The target is a DUF1934 domain-containing protein from Bacillales. Its binding site is formed by several β-strands and neighbouring loops, and the binder is a nanobody (VHH).

Target sequence: MTTPKSKVRIRLESRSDTDKSVQGYEGDLYIKGAHVYVRYEEPLGEQGRTATLIKLERRELRIVRQGDVQAEQTFVAGEKRVGFYQNEHGRMELEMHTHALENALEMGLGTVRWSYDLYVAGEPAGLFRVQLSIEEA

Starting nanobody: EVQLVESGGGLVQPGGSLRLSCAASGFTESGSLMSWVRQAPGKGLEWVATILSLGGTIDYVDSVKGRFTISRDNAKKSLYLQMNSLRAEDTAVYYCARLDFVRGFPYYRGQGTLVTVSS

Backbone model:
Amino acid sequence: MTTPKSKVRIRLESRSDTDKSVQGYEGDLYIKGAHVYVRYEEPLGEQGRTATLIKLERRELRIVRQGDVQAEQTFVAGEKRVGFYQNEHGRMELEMHTHALENALEMGLGTVRWSYDLYVAGEPAGLFRVQLSIEEA
Amino acid sequence: EVQLVESGGGLVQPGGSLRLSCAASGFTESGSLMSWVRQAPGKGLEWVATILSLGGTIDYVDSVKGRFTISRDNAKKSLYLQMNSLRAEDTAVYYCARLDFVRGFPYYRGQGTLVTVSS
């Protein structure tokens, strides 16, 4: 059963060894079976036309971007997953080595936290810790 | 706000050299990929050279290997492209680009600087 879309406020906190980023978005939340979906627009590129969809499943978090940027990343605790990032300049292979994924959502609201090592075109690119917060708008 | 501003372009004869600079603001020193891309007249964009913030492997498009050197100075928030042994086919608008891993992979590109290689 697919629930009606709900308006939500989204907060993404991302940390590396020496830096922290906090991004806020307004978007839509819907639940389809055991899967939680969050969709929002990112003001990226010249026209700012990139839609981001986060799919939260039982043991998996997946991020899909479509628009001026195309990207797919999958995070599963203890696993290495391959994705990509593509723009008008070309396509790069991404590899996420996810260490932990903690999902504390209730009815699609709350927090999800994960950590991973990133590889870009086969080269180490850093260790990141991310927290996604979803609240009623 | 992230902002990238290129400079150092100009007219140069074949065999000459130029050094391009990119001043960046509103970004942090870690968790990024920075690159130079170029667009020759009537052509699409081409990735030229890439450097990672953690000192990862520098990569170059084959046509510039041995002639171009990418570098960055994290303290000055600057990216550089040293271009030697320039050829007519290197004529292009050169852009500085950044992929910010910490901010969730937003992509930024400057306004570009023109390099013309002509006799």

Numbering runs sequentially along each chain, not by an antibody scheme. At the start, the binder's CDR3 loop lies against target strand residues including Y85, L118 and F128. CDR1 meets the target loop around T18, CDR2 reaches target E123, and framework residues surround target H89.

All structures and effects on binding described here are computed predictions, not laboratory measurements. Each trial alters the template, meaning the best design so far.

## Trial 1: Position 101

Binder F101, in CDR3, nestles among target L118, V120, A125 and F128. How does the larger ring of F101W fare?

Result: Predicted binding is weaker, and the variant has no reliable placement on the target. Tryptophan may be too bulky for this hydrophobic patch. The starting design remains the template.

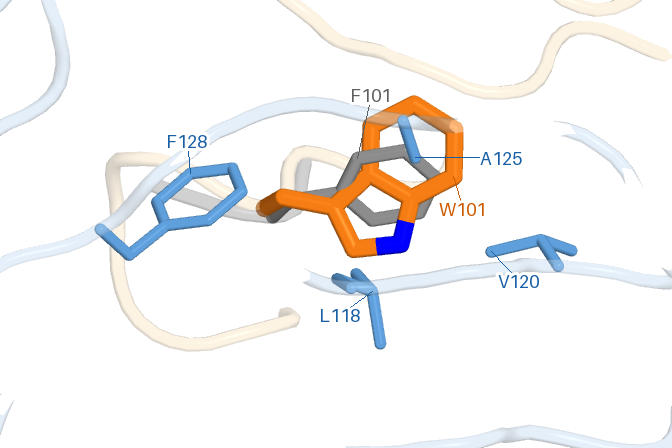
F101W beside target L118, V120, A125 and F128, with the old side chain gray, the new one orange and target residues blue. Here and below, any dashes link polar atoms that lie close in one sampled model; some don't hold up in repeat predictions, and the text doesn't count them.

## Trial 2: Positions 102 and 105

In CDR3, V102 touches target S14, K20, S21 and F128, while F105 rests against Q73, Y85, L94 and L118. What does V102Y+F105Q do?

Result: The pair scores below the template and is dropped. Its contacts are uncertain, but crowding by tyrosine and loss of the ring at 105 are both plausible causes.

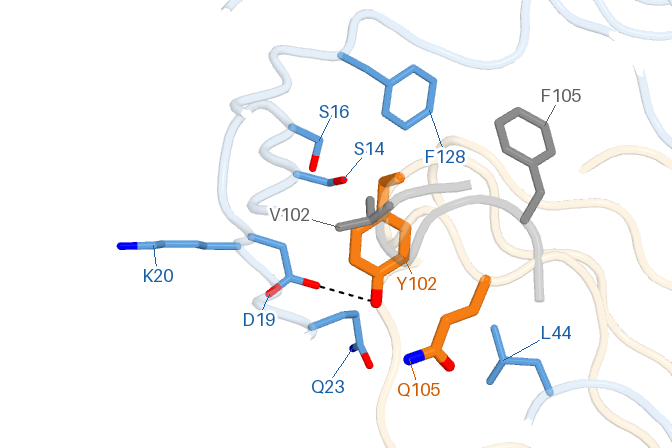
V102Y+F105Q with target residues including S14, K20, Q23 and F128.

## Trial 3: Positions 57 and 107

CDR2's T57 hydrogen-bonds to target E123, and CDR3's Y107 to target H89. What follows from T57S+Y107R?

Result: It underperforms in silico, with no dependable pose, and the template stands. Serine keeps a hydroxyl, so replacing the aromatic ring with a charge is the more drastic change, though either could be responsible.

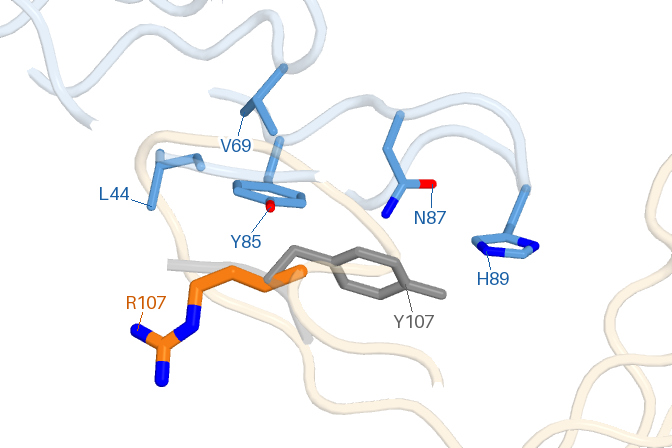
Y107R laid onto the template's pose, near target Y85, N87 and H89.

## Trial 4: Positions 99 and 106

Within CDR3, L99 leans on target Y85, and P106 only grazes target L44. How does L99F+P106I compare?

Result: Predicted binding is about the same, so the template is kept. F99 reaches target N87 and M92 as well as Y85, and I106 still just brushes L44. Extra contacts need not bring an advantage.

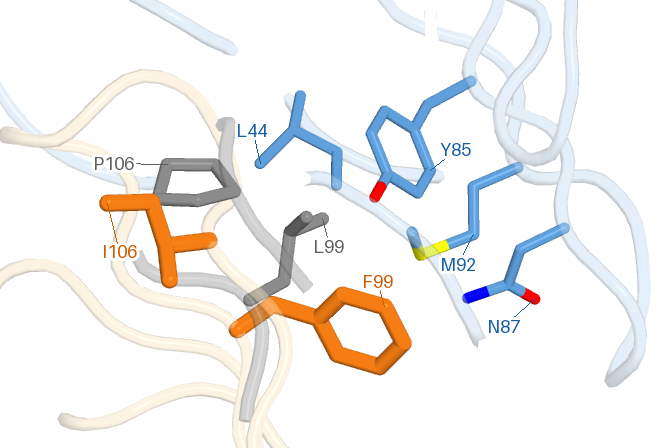
L99F+P106I with target L44, Y85, N87 and M92.

## Trial 5: Positions 99 and 103

Binder L99 contacts target Y85, and R103, also in CDR3, lies against target S21. What happens with L99F+R103S?

Result: This variant scores below the template, cannot be placed reliably and is set aside. Because L99F is tolerated in trial 4, suspicion falls on losing the long, charged arginine, although R103S is not tested alone.

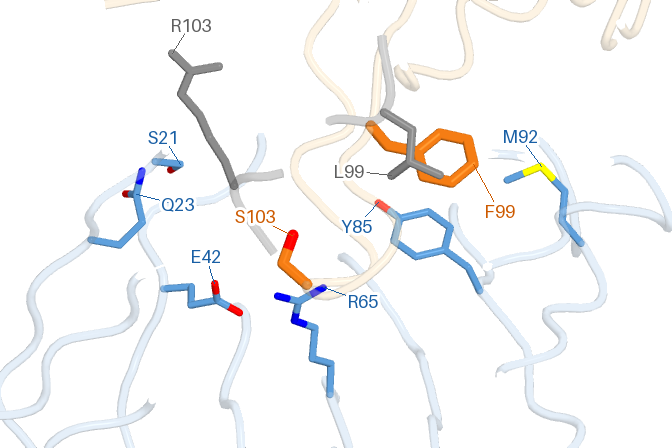
L99F+R103S overlaid on the template's pose, with target S21, E42, Y85 and M92.

## Trial 6: Positions 33 and 54

CDR1's L33 sits against target M92, while CDR2's L54 hardly reaches target A125. Where does L33D+L54I land?

Result: Below the template, which stays. No clear pose emerges, but a charged aspartate is probably a poor partner for the nonpolar methionine.

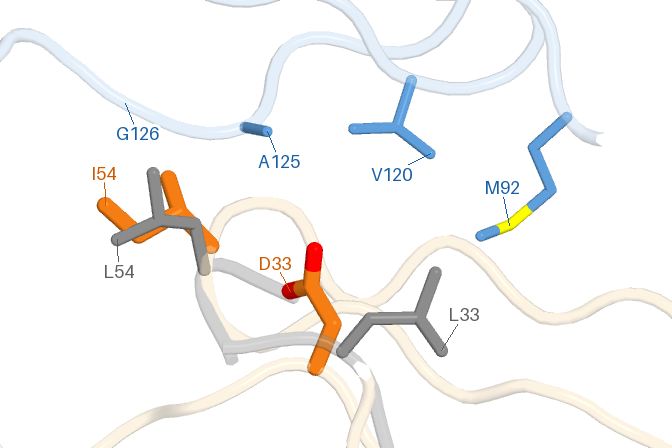
L33D+L54I set on the template's pose, beside target M92, V120 and A125.

## Trial 7: Positions 104 and 105

Binder G104 and F105 both hydrogen-bond to target R65 through their backbones. What is the effect of G104S+F105L?

Result: Predicted binding weakens, the pose is unresolved, and neither substitution is kept. Serine may restrict a backbone shape that glycine allows, or leucine may fill the phenylalanine's space poorly.

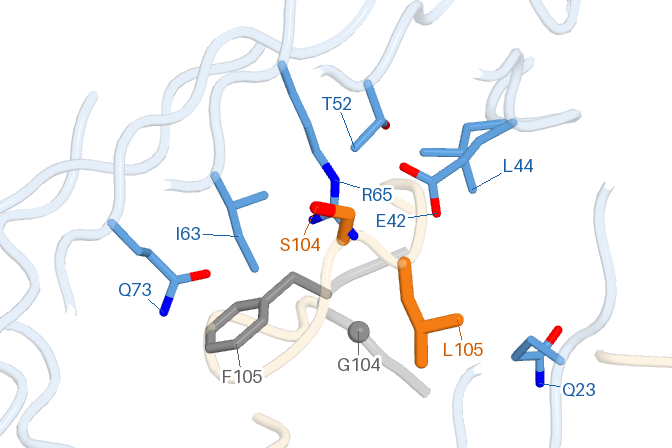
G104S+F105L laid onto the template's pose, near target Q23, R65 and Q73.

## Trial 8: Positions 54 and 105

Binder L54 skims target A125, whereas F105 lies against target Y85, L94 and L118. How does L54I+F105K perform?

Result: It underperforms the template in silico and is discarded. With no trustworthy pose, the likeliest explanation is the cost of putting lysine's charge among hydrophobic neighbours.

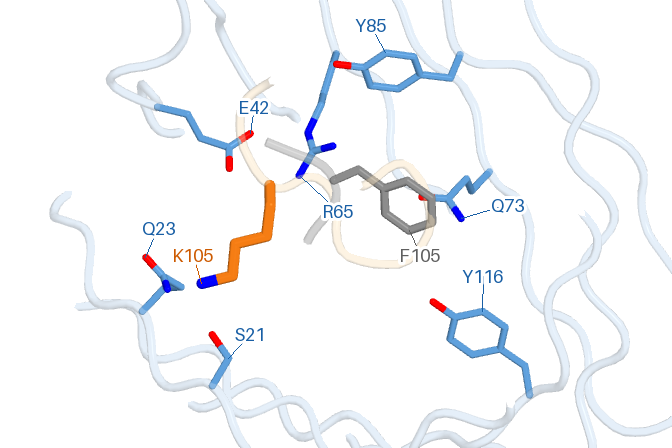
F105K overlaid on the template's pose, with target R65, Q73, Y85 and Y116.

## Trial 9: Positions 33 and 105

Binder L33 meets target M92, and F105 covers the patch around target L94. What if one gains a ring and the other loses it, in L33Y+F105L?

Result: The variant scores below the template, which is retained, and its placement is uncertain. Leucine may again be an inadequate stand-in at 105, but tyrosine could also crowd position 33.

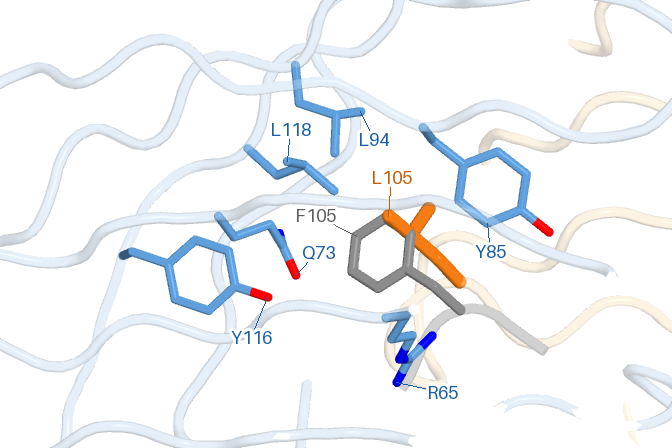
F105L among target R65, Y85, L94 and L118.

## Trial 10: Positions 33 and 102

Binder L33 touches target M92, and V102 sits by target S14, K20, S21 and F128. What comes of L33N+V102A?

Result: Weaker binding is predicted, without a settled pose, so the template holds. Both substitutions remove nonpolar surface, which probably loosens the packing.

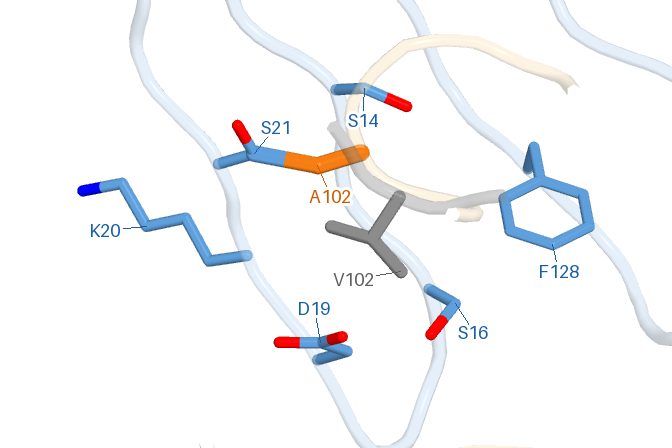
V102A beside target S14, K20, S21 and F128.

## Trial 11: Positions 54 and 102

Binder L54 has only glancing contact with target A125. V102 lies against target S14, K20, S21 and F128, with a backbone hydrogen bond to S14. How does L54Y+V102L fare?

Result: It outperforms the template in silico and replaces it. L102 loses the hydrogen bond but extends its packing to target R15, S16 and D19, while Y54 merely grazes P124. Leucine's longer reach is the likelier cause, though the pair is not separated.

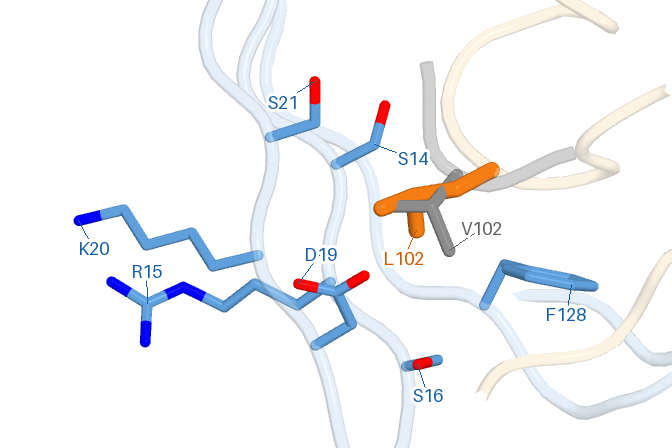
V102L with target S14, R15, S16, D19, K20, S21 and F128.

## Trial 12: Position 99

In the new template, binder L99 still rests on target Y85. What does L99Q do?

Result: Predicted binding is weaker, no reliable pose is found, and leucine stays. Glutamine is similar in size but polar, which suggests that the target's ring favors a hydrophobic partner.

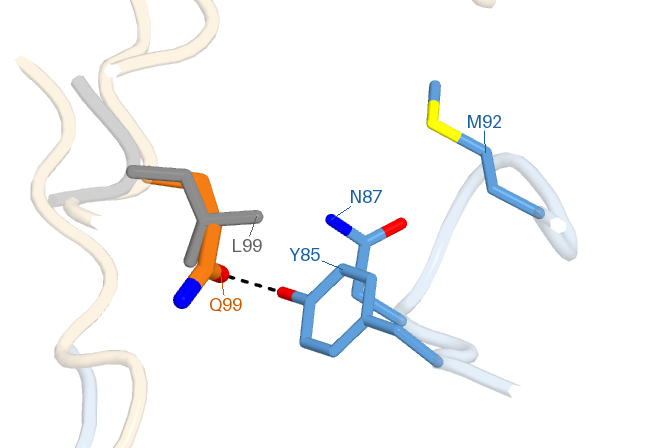
L99Q near target Y85, N87 and M92.

## Trial 13: Positions 57 and 102

Binder T57 now only brushes target A121 and E123, while L102 spans the surface around target S14, D19 and F128. What is the effect of T57S+L102V?

Result: The pair scores far below the template, lacks a dependable pose and is dropped. This fits a benefit from leucine's reach, but T57S also appears in trial 3 and may share the blame.

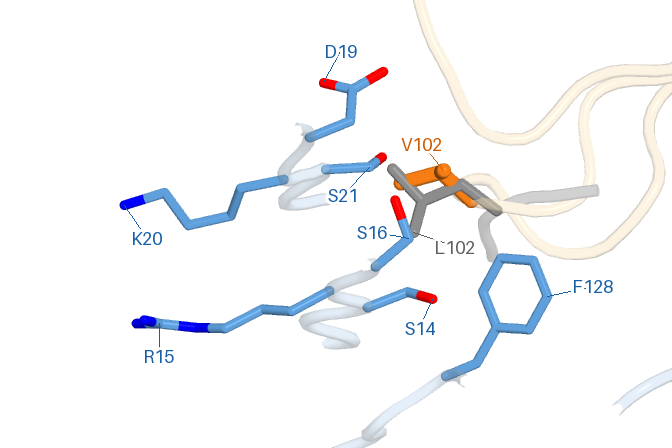
L102V among target S14, R15, S16, D19 and F128.

## Trial 14: Position 28

T28, in CDR1, lies against target T18 and D19. How does T28N compare?

Result: Predicted binding is far stronger, and this becomes the template. N28 keeps that packing, hydrogen-bonds to the backbone of T18, and uses its own backbone to bond with D19. Binder S30 regains hydrogen bonds to target S16 and T18, and R103 forms a salt bridge with D19. The amide seems to settle the binder against this polar loop.

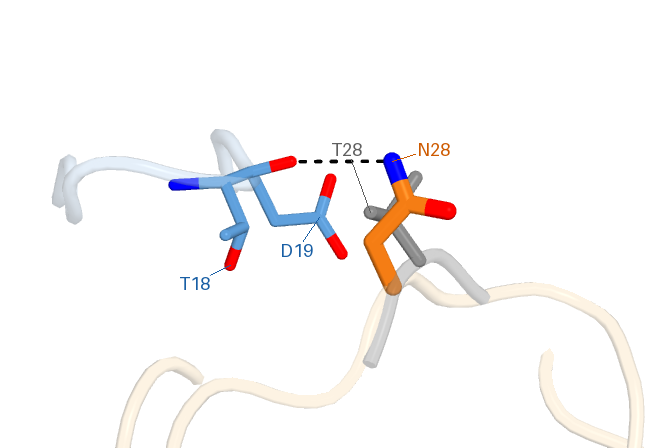
T28N beside target T18 and D19.

## Trial 15: Position 29

Next along CDR1, E29 hydrogen-bonds to target T18 through its backbone. What happens with E29Y?

Result: It underperforms in silico by a wide margin, with no clear placement, so glutamate remains. A backbone contact does not explain why the side chain matters so much.

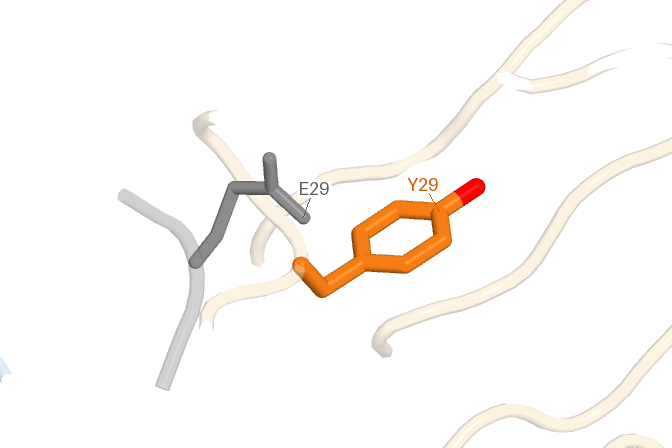
E29Y laid onto the template's pose, with no target residue close enough to draw.

## Trial 16: Positions 99 and 106

Binder L99 contacts target Y85, while P106 now has no consistent partner on the target. What does L99I+P106R bring?

Result: The pair scores above the template and is carried forward. I99 stays on Y85, and R106 lightly touches target Q23 and P43. Elsewhere, binder W47 regains contact with target H89, while T57 loses its hydrogen bonds to E123. These shifts do not reveal which substitution helps.

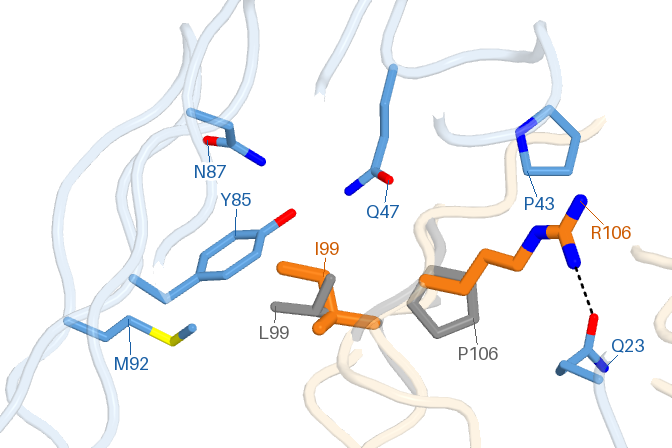
L99I+P106R with target residues including Q23, P43 and Y85.

## Trial 17: Positions 30 and 31

In CDR1, S30 hydrogen-bonds to target S16 and T18, and G31 scarcely meets target A125. How does S30R+G31N perform?

Result: Predicted binding is weaker, and the template is unchanged. R30 forms a salt bridge with target D17, while N31 bonds to S16 and the A125 backbone and touches F128. However, the bonds from S30 disappear, as do the backbone bonds from binder N28 and E29 to the target loop. That network is apparently worth more than its replacement.

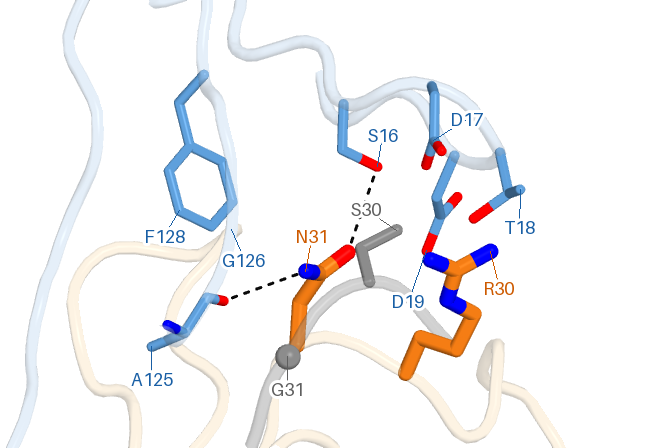
S30R+G31N near target S16, D17, T18, A125 and F128.

## The resulting design

The best design is the template from trial 16, carrying T28N+L54Y+L99I+V102L+P106R. It scores far above the start, and its interface is predicted with confidence.

Final nanobody: EVQLVESGGGLVQPGGSLRLSCAASGFNESGSLMSWVRQAPGKGLEWVATILSYGGTIDYVDSVKGRFTISRDNAKKSLYLQMNSLRAEDTAVYYCARIDFLRGFRYYRGQGTLVTVSS

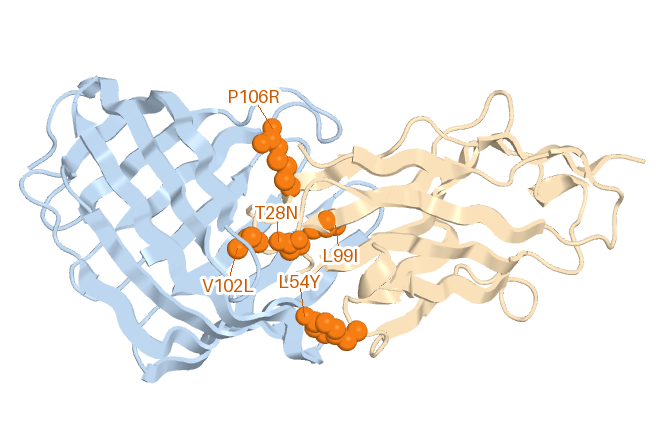
The whole final complex, with the target pale blue, the binder pale orange and side chains that differ from the start as orange spheres.

Against this target, the predictions favor a hydrophobic CDR3 lying on the strands. Binder F101 covers target L118, V120, A125 and F128, and F105 covers Y85, L94 and L118. Position 99 suits a nonpolar side chain against target Y85, and leucine appears the best fit tried at 102, as it does at CDR1 position 33 against target M92.

They also favor a polar network on the target loop from S16 to D19. Asparagine at binder position 28 is the only gain traced to a single substitution. It works alongside the E29 backbone, the small hydroxyl side chain of S30 and the positive charge of R103, while the backbone of G104 holds target R65.

The predictions argue against tryptophan at 101, glutamine at 99 and tyrosine at 29. Less directly, since the evidence comes from paired substitutions, they discourage replacing F105 or L33, shrinking residue 102, and gaining new CDR1 contacts at the expense of the existing hydrogen bonds.